# An antibody Fv against a Conidiobolus homeodomain

A phenylalanine on a loop between two helices was the landmark of this site, with an arginine-rich helix running beside it. The target was a homeobox-domain-containing protein from Conidiobolus coronatus, and the binder was an antibody Fv.

Target sequence: MNGRLRSRSQSKSFLPRRKRVTTKQLQVLNEQFKKNPFPSIEQRSKLSDILDISAKSIQIWFQNKRQTIRNNY

Starting Fv: VH: EVQLQQSGAELVKPGASVKISCKASGYTSTYDIMNWVKQSRGKSLEWIGYIYLKSDATNYNQRFKGKATLTVDKSSSTAYIQLNSLTSEDSAVYYCARLNILIYDGLDYWGQGTSVTVSS VL: DIVMTQTTSSLSASLGDRVTISCRASQDINNTLNWYQQKPDGTVKLLLYYTSNLASGVPSRFSGSGSGTDYSLTISNLEPEDIATYYCQQLLDVPMTFGGGTKLEIK

Structure prediction before any mutation:
């Protein structure tokens, strides 16, 4: 009964790895996306500090958000 | 179906400033992001930055902060790049290029380019 | 900054050939890679976005592949209008850097 951790390897996803953002974190992310849909290094660093979400996960969240709005249009 | 028309070539002296326009026609959208790209003679494309029409927010390549200023006049669907304190290293063709976040992450329409020559 | 490298700066091929142009990123860019064609007159056109998706109006003889740091553009059945310089660009991070370009000539 091994290895069945099956884990799916922890490859990237459109959302932060297995960790869901809270409603408050999502509100902040959505407001920043309305202002600028491609986060700069500075913007990601500030958001990372405020939200306690890694800068890389924020980058992926913005990429996924752009894809989401395209699918809804 | 979008066209980007840039202003004409500029020949200027060192230390001067120039302002290049990029007028969009056809379908225009506040979800457009206008990018600017530099190409020196015989060289690769270099990304300068963008301005997001919905919010006027900008992102700059650090190499161009202080050199370039991006603005937009939404009423005329015209984006601008101002280049300051010109030197011979600023001689290049400057392109505007559109990205629309509702379509895909790509510069799908490009202006014809504007040649800037800085002469001593 | 993410550095995009196209090791082949110039490539010569015959009409009808299949050619592959490589592009390497200095770090994983999560398939966030585009290809552009610049004709000799300076006209620039988006060919592919997100590694492998054809932009509107681009013929199917253009295709893209890759992942992580290694990407390629393949042009099958070369035609005379394919004389151009080809650039990759990453859009994962600002600055949204381009590769050095690969000039394709038909011999």
């Amino acid at each position: 009964m091994n290895g069945r951790l099956r884990s799916r390897s922890q490859s990237k996803s459109f959302l932060p790895r297995r960790k869901r953002v809270t409603t408050k974190q999502l509100q902040v992310l959505n407001e920043q996306f309305k202002k600028n849909p491609f986060p700069s290094i500075e913007q990601r660093s500030k958001l990372s500090d405020i939200l306690d979400i890694s800068a890389k996960s924020i980058q992926i969240w913005f990429q996924n958000k752009r894809q989401t709005i395209r699918n809804n249009y | 179906e979008v066209q980007l028309q840039q202003s004409g070539a500029e020949l200027v002296k060192p230390g001067a400033s120039v302002k290049i326009s990029c007028k969009a026609s056809g379908y225009t959208s506040t979800y457009d992001i206008m990018n600017w790209v530099k190409q020196s003679r015989g060289k690769s494309l270099e990304w300068i930055g963008y301005i997001y029409l919905k919010s006027d927010a900008t992102n700059y390549n650090q190499r161009f902060k202080g050199k370039a200023t991006l603005t937009v006049d939404k009423s005329s669907s015209t984006a601008y790049i101002q280049l300051n304190s010109l030197t011979s290293e600023d001689s290049a063709v400057y392109y505007c290029a559109r990205l629309n976040i509702l379509i895909y992450d790509g510069l799908d329409y490009w202006g014809q380019g504007t040649s800037v020559t800085v002469s001593s | 900054d993410i550095v995009m490298t196209q090791t082949t700066s110039s490539l010569s091929a015959s009409l009808g050939d299949r050619v592959t142009i490589s592009c390497r990123a200095s770090q994983d860019i999560n398939n966030t890679l585009n290809w552009y064609q610049q004709k000799p007159d300076g006209t620039v056109k988006l060919l592919l976005y997100y590694t492998s998706n054809l932009a509107s109006g681009v013929p199917s003889r253009f295709s893209g592949s890759g992942s992580g740091t290694d990407y390629s553009l393949t042009i099958s059945n070369l035609e005379p209008e394919d004389i151009a310089t080809y650039y990759c660009q990453q859009l994962l991070d600002v600055p949204m850097t381009f590769g050095g370009g690969t000039k394709l000539e038909i011999k």

All structures and binding effects described here were computed, and none was measured. The prefixes H: and L: mark the binder's heavy and light chains, each numbered sequentially, while target residues have no prefix. Each step was compared with the parent sequence, the best design up to that point.

In the starting model, H:I33, H:Y50, H:L99, H:D105 and L:M96 surrounded that phenylalanine, F38. CDR-H2 followed the target from K35 to F38, CDR-H3 reached R66, I69, R70 and Y73, and the light chain met R44, Q59 and Q63.

## CDR-H1 and the third loops

The first step paired H:Y31L with L:L92P, and predicted affinity decreased. H:Y31 in CDR-H1 had only grazed Y73, and leucine made no lasting contact. In CDR-L3, proline lay against F38 and Q63 where leucine had met Q59. The hydrogen bonds from L:N30 and L:T32 to Q63 disappeared, as did the packing of L:M96 on F38. Proline may have distorted the loop, although neither substitution was tested alone.

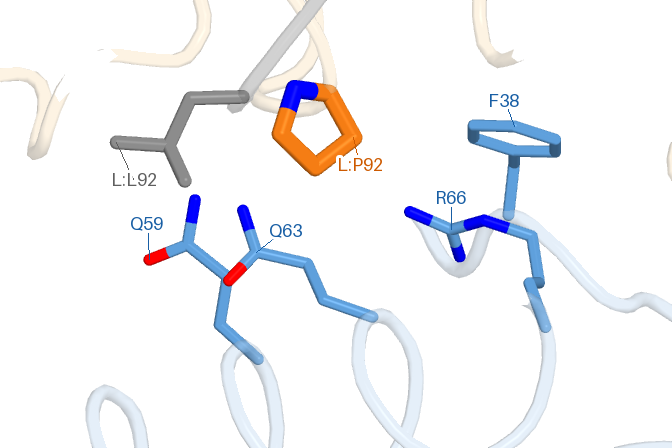
L:L92P with target F38, Q59, Q63 and R66, showing the old side chain in gray, the new one in orange and target residues in blue. Only one of the repeated predictions is pictured each time, with dashes for its possible hydrogen bonds; the text follows the consensus of the predictions, so the two can differ.

H:D105F, in CDR-H3, was predicted to be tolerated, and the parent sequence stayed. The aspartate had touched F38 and formed salt bridges with R66 and R70, whereas phenylalanine found no steady partner. Neighboring H:Y104 came to rest on F38 and R70, possibly making up for the loss.

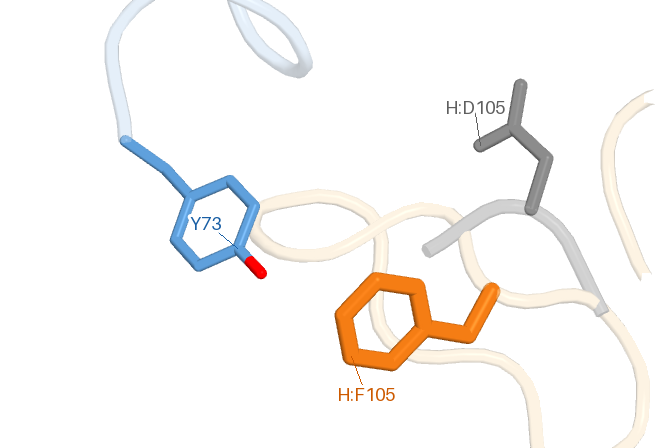
H:D105F with target Y73, the old binder overlaid on the new pose.

Combining H:L102Q with H:D105L was predicted to stabilize the complex, and both entered the parent sequence. Glutamine kept the contact with Y73 but lost I69, while H:L105 gave up the salt bridges and only brushed R70. H:I101 now reached F38 and R66, and H:I103 reached Y73. The benefit may have come from repacking of CDR-H3 as a whole.

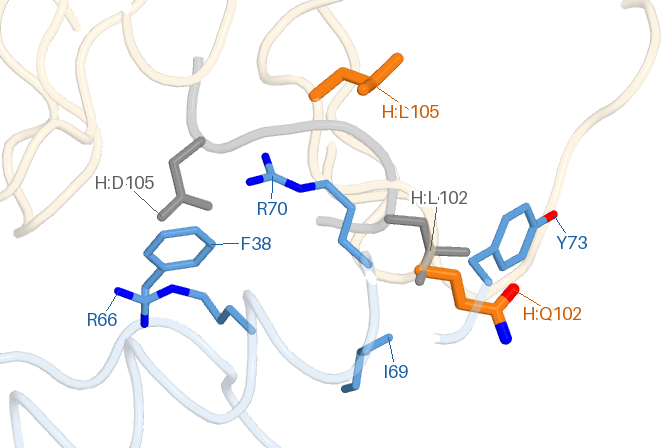
H:L102Q and H:D105L with target F38, R66, I69, R70 and Y73.

## CDR-H2 and the F38 loop

H:Y50V together with the framework substitution L:Y49H was predicted to be severely damaging. H:Y50 had packed against F38 and hydrogen-bonded to both N36 and the F38 backbone, and L:Y49 had rested on R70. Neither replacement held a steady contact, and the pose shifted. Valine lacks tyrosine's reach and hydroxyl, a plausible cause, but the histidine may have contributed.

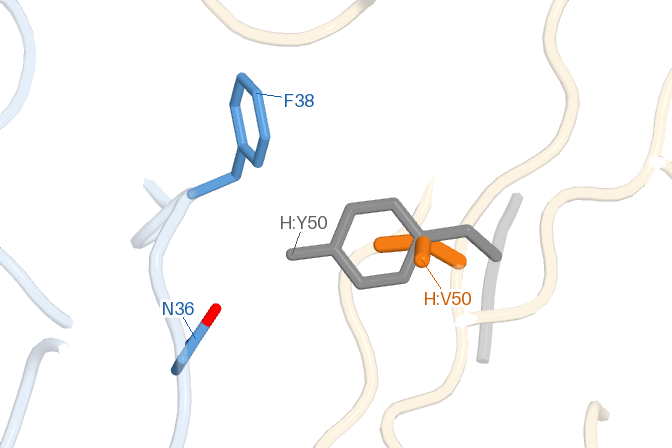
H:Y50V with target N36 and F38.

With H:N59Y alone, predicted affinity decreased sharply. The asparagine had hydrogen-bonded to the F38 backbone, whereas tyrosine lay against S40 instead, and H:I33 lost touch with P37. This suggested that the position needed a compact polar group placed to meet the target's main chain.

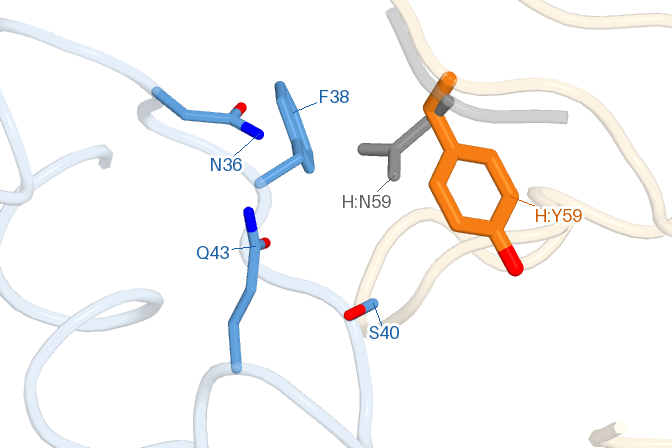
H:N59Y with target N36, F38, S40 and Q43.

## CDR-H3 and the heavy-chain pocket

The next substitution, H:I103R, was predicted to be advantageous and was carried forward. Both side chains packed against Y73. H:Q102 gained a contact with I69, while L:T32 lost its hydrogen bond to Q63. Arginine can lay its charged end over an aromatic ring, which might have helped, but the contacts did not clearly explain the gain.

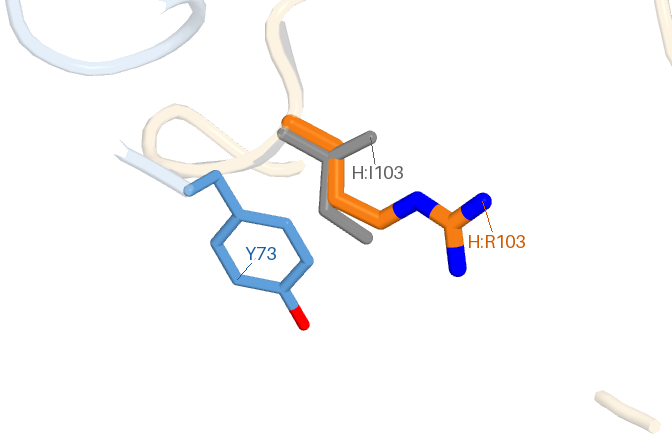
H:I103R with target Y73.

H:Y50P and H:I101D, made together, were predicted to destabilize the complex greatly, and no reliable binding pose emerged. Proline removed the tyrosine's ring and hydroxyl, while aspartate put a charge where isoleucine had packed against P37, F38 and R66. Either could have disrupted the pocket around F38.

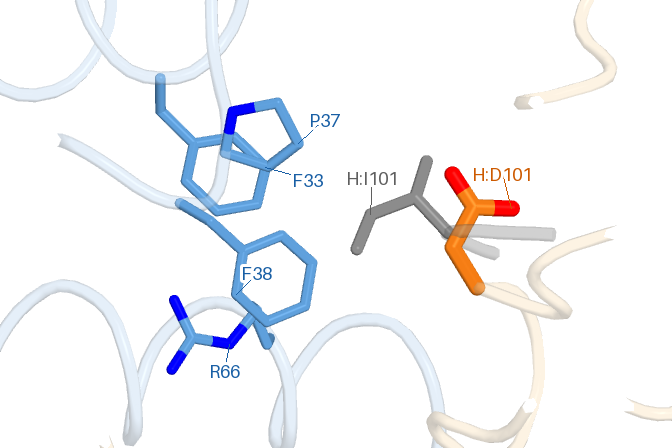
H:I101D with target F33, P37, F38 and R66, the variant overlaid on the earlier design's pose.

Pairing H:I33Y with L:V94T produced a large decrease in predicted affinity. H:I33 in CDR-H1 had touched P37 and F38. Tyrosine kept P37 and hydrogen-bonded to the K34 backbone, but lost F38. In CDR-L3, threonine touched F38 where valine had touched S40. H:S55 released K35 and H:Y52 released P37, suggesting that the larger ring had displaced the target loop, although its effect was not isolated.

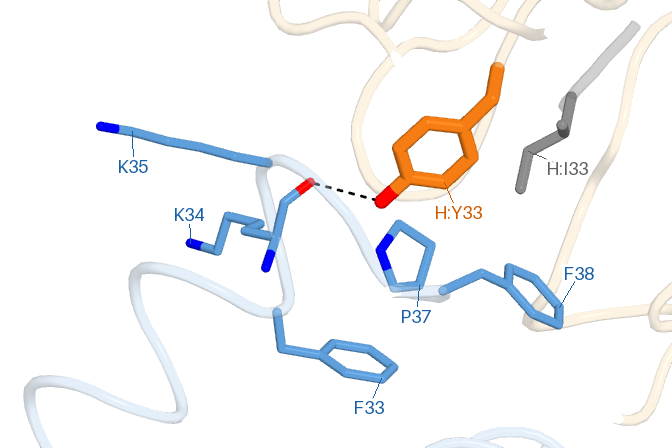
H:I33Y with target F33, K34, K35, P37 and F38.

H:Y104R was predicted to be damaging. This CDR-H3 tyrosine had packed against F38, R66, Q67 and R70, with hydrogen bonds to R66 and, through its own backbone, to R70. Arginine barely reached R70. A positive charge was probably a poor match for the target's arginines.

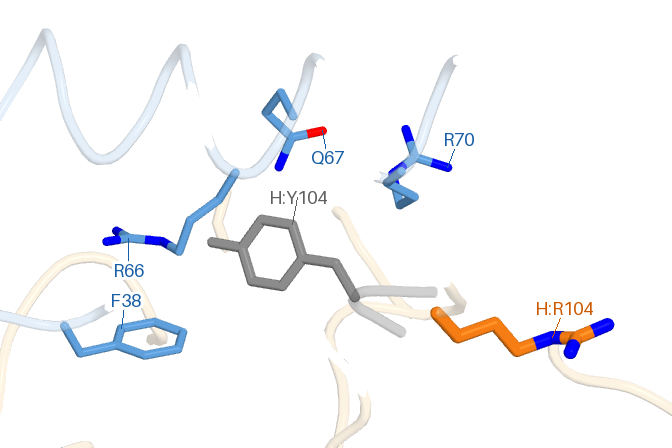
H:Y104R with target F38, R66, Q67 and R70.

When H:I33W was combined with H:Y104D, predicted affinity decreased steeply. Aspartate kept none of the tyrosine's contacts, despite a charge complementary to R66 and R70. Tryptophan touched P37 but not F38, and both H:Y52 and H:S55 lost contacts with K35. The resemblance to H:I33Y pointed to crowding at H:33, though the aspartate could have shared responsibility.

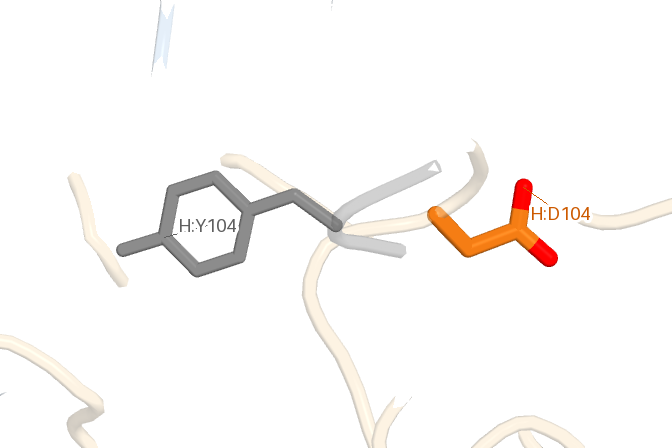
H:Y104D, with the old binder overlaid on the new pose and no target residue near enough to draw.

## The pocket rim and the recognition helix

The step introducing H:I33L and L:T32D increased predicted affinity, and both joined the parent sequence. Leucine preserved the packing on P37 and F38 that the aromatic replacements had partly lost. In CDR-L1, threonine had simply rested against Q63, whereas aspartate hydrogen-bonded to it and formed a salt bridge with R66. That charge pairing was the more evident explanation, but the two substitutions were never separated.

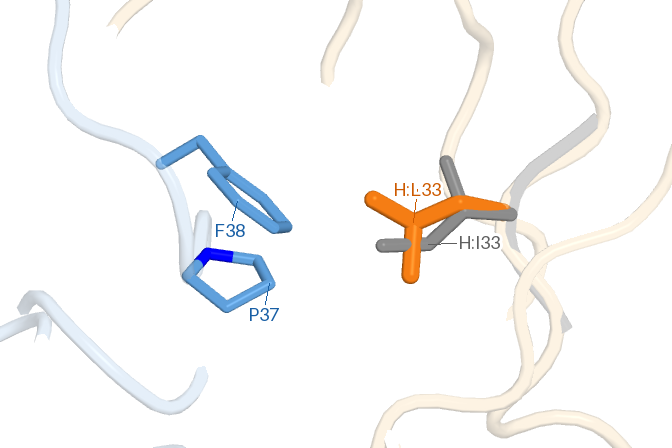
H:I33L with target P37 and F38.

L:N30L with L:L91T left predicted affinity essentially unchanged, and the pair was not retained. L:L30 lost asparagine's side-chain hydrogen bond to Q63 but kept the backbone bond and the packing. L:T91 only skimmed F38 and R66, without the backbone hydrogen bond to R66 that leucine had made. New packing of H:L105 against R66 and R70 may have offset these losses and several in CDR-H3.

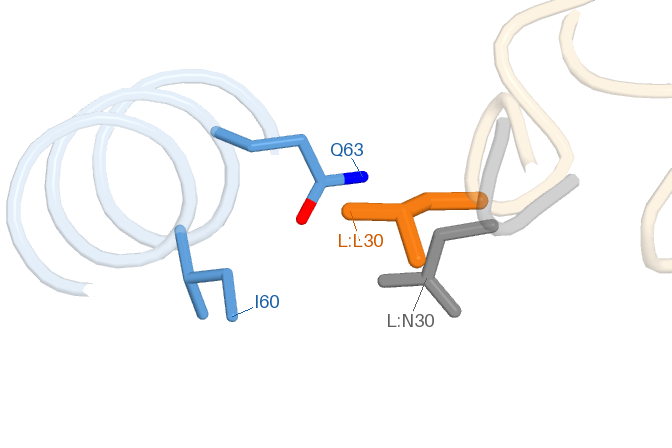
L:N30L with target I60 and Q63.

H:Y104T was predicted to be tolerated, with no gain to carry forward. Threonine scarcely touched R70, but H:L105 took over the packing against R66, Q67 and R70. The tyrosine therefore seemed replaceable when a neighbor covered the helix, a compensation not seen with arginine or aspartate in the earlier parent sequence.

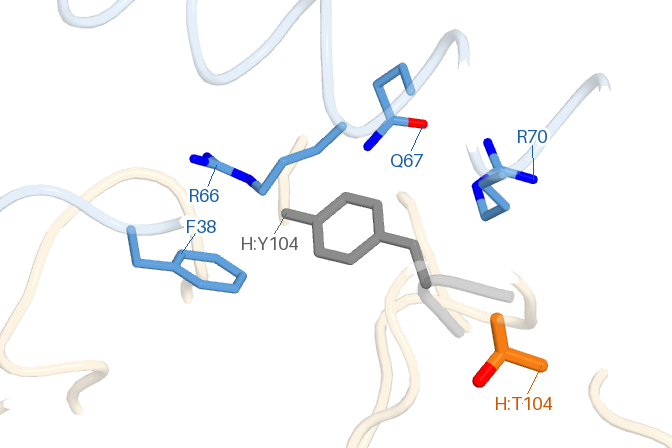
H:Y104T with target F38, R66, Q67 and R70.

Made together, H:Y104T and L:N30L were also predicted to be neutral, so the parent sequence stood. H:L105 again filled in for the tyrosine, and L:L30 kept its packing and backbone bond to Q63, though L:D93 lost a hydrogen bond to Q59. Comparison with H:Y104T alone suggested that the L:N30 amide contributed little.

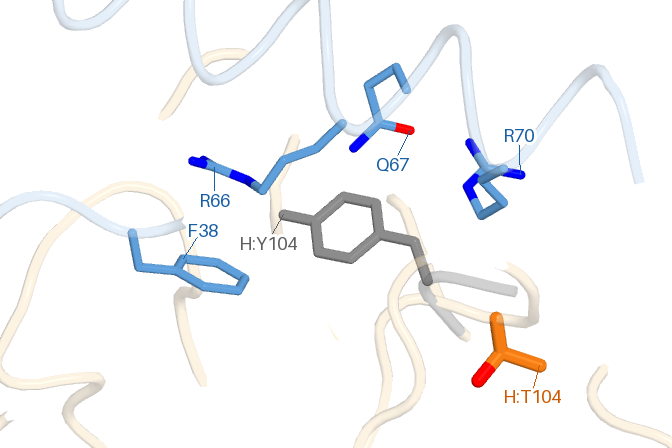
H:Y104T in the double variant, with target F38, R66, Q67 and R70.

## The edges of the interface

H:Q102L and H:R103T were jointly predicted to be tolerated and were not adopted. Both new side chains still met Y73, although H:L102 lacked glutamine's contact with I69. The tip of CDR-H3 appeared to accept varied chemistry, and the earlier benefit of arginine may have depended on its surroundings.

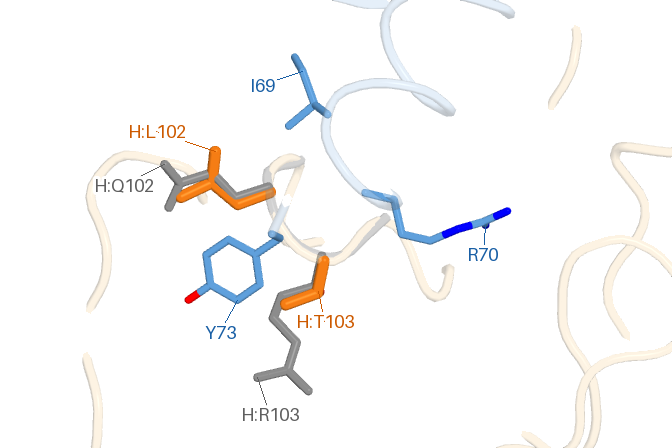
H:Q102L and H:R103T with target I69, R70 and Y73.

For H:A57Q, predicted affinity held about level, and alanine stayed. The longer CDR-H2 side chain touched K35 instead of N36, apparently trading one peripheral contact for another of similar value.

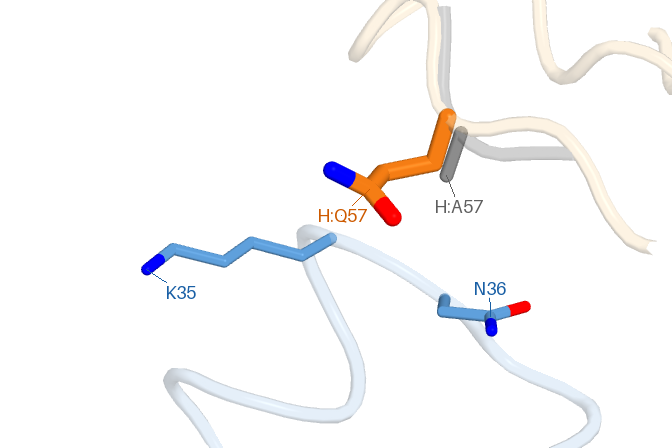
H:A57Q with target K35 and N36.

H:T58E was predicted neither to stabilize nor to destabilize the complex appreciably, and it was not kept. Threonine and glutamate alike only brushed N36, and the added charge found no partner in the nearby target lysines.

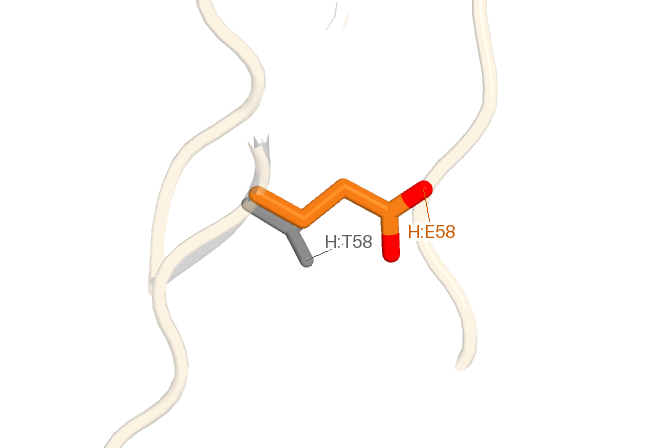
H:T58E, with no target residue near enough to draw.

## The resulting interface

The best design carried H:I33L, H:L102Q, H:I103R, H:D105L and L:T32D. It was predicted to bind far better than the starting Fv, and its interface was modelled with confidence.

Final Fv: VH: EVQLQQSGAELVKPGASVKISCKASGYTSTYDLMNWVKQSRGKSLEWIGYIYLKSDATNYNQRFKGKATLTVDKSSSTAYIQLNSLTSEDSAVYYCARLNIQRYLGLDYWGQGTSVTVSS VL: DIVMTQTTSSLSASLGDRVTISCRASQDINNDLNWYQQKPDGTVKLLLYYTSNLASGVPSRFSGSGSGTDYSLTISNLEPEDIATYYCQQLLDVPMTFGGGTKLEIK

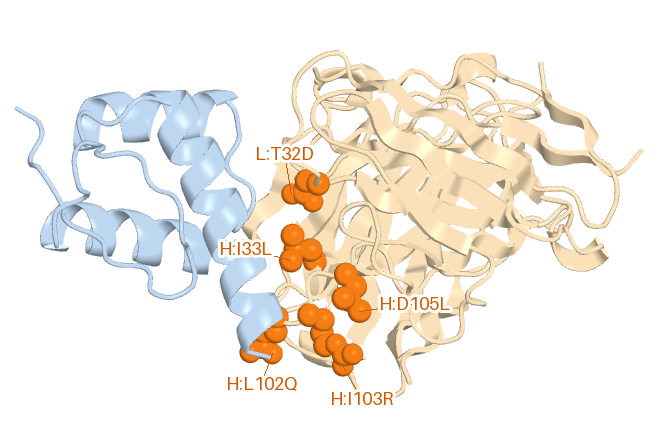
The whole final complex, with the target in pale blue, the binder in pale orange and side chains differing from the start as orange spheres.

The predictions favored enclosing P37 and F38 with aliphatic side chains at H:33, H:99 and H:101, supported by L:V94 and L:M96. They also favored tyrosine at H:50 and asparagine at H:59, both hydrogen-bonded to the F38 backbone, with H:Y52 and H:S55 holding K35.

Along the helix, the favored design placed an acid at L:32 to meet Q63 and R66, and kept L:D93 paired with R44. It covered R66, Q67 and R70 with H:Y104, although H:L105 could take over that role, and it did not need an acid at H:105. H:Q102 and H:R103 lay against Y73, but this edge was permissive, as were H:57, H:58 and L:30.

The clearest substitutions to avoid were H:N59Y and H:Y104R, each predicted to be damaging on its own. Paired substitutions also argued, less directly, against aromatic bulk at H:33, aspartate at H:101 or H:104, proline at L:92, and removal of H:Y50 or L:Y49.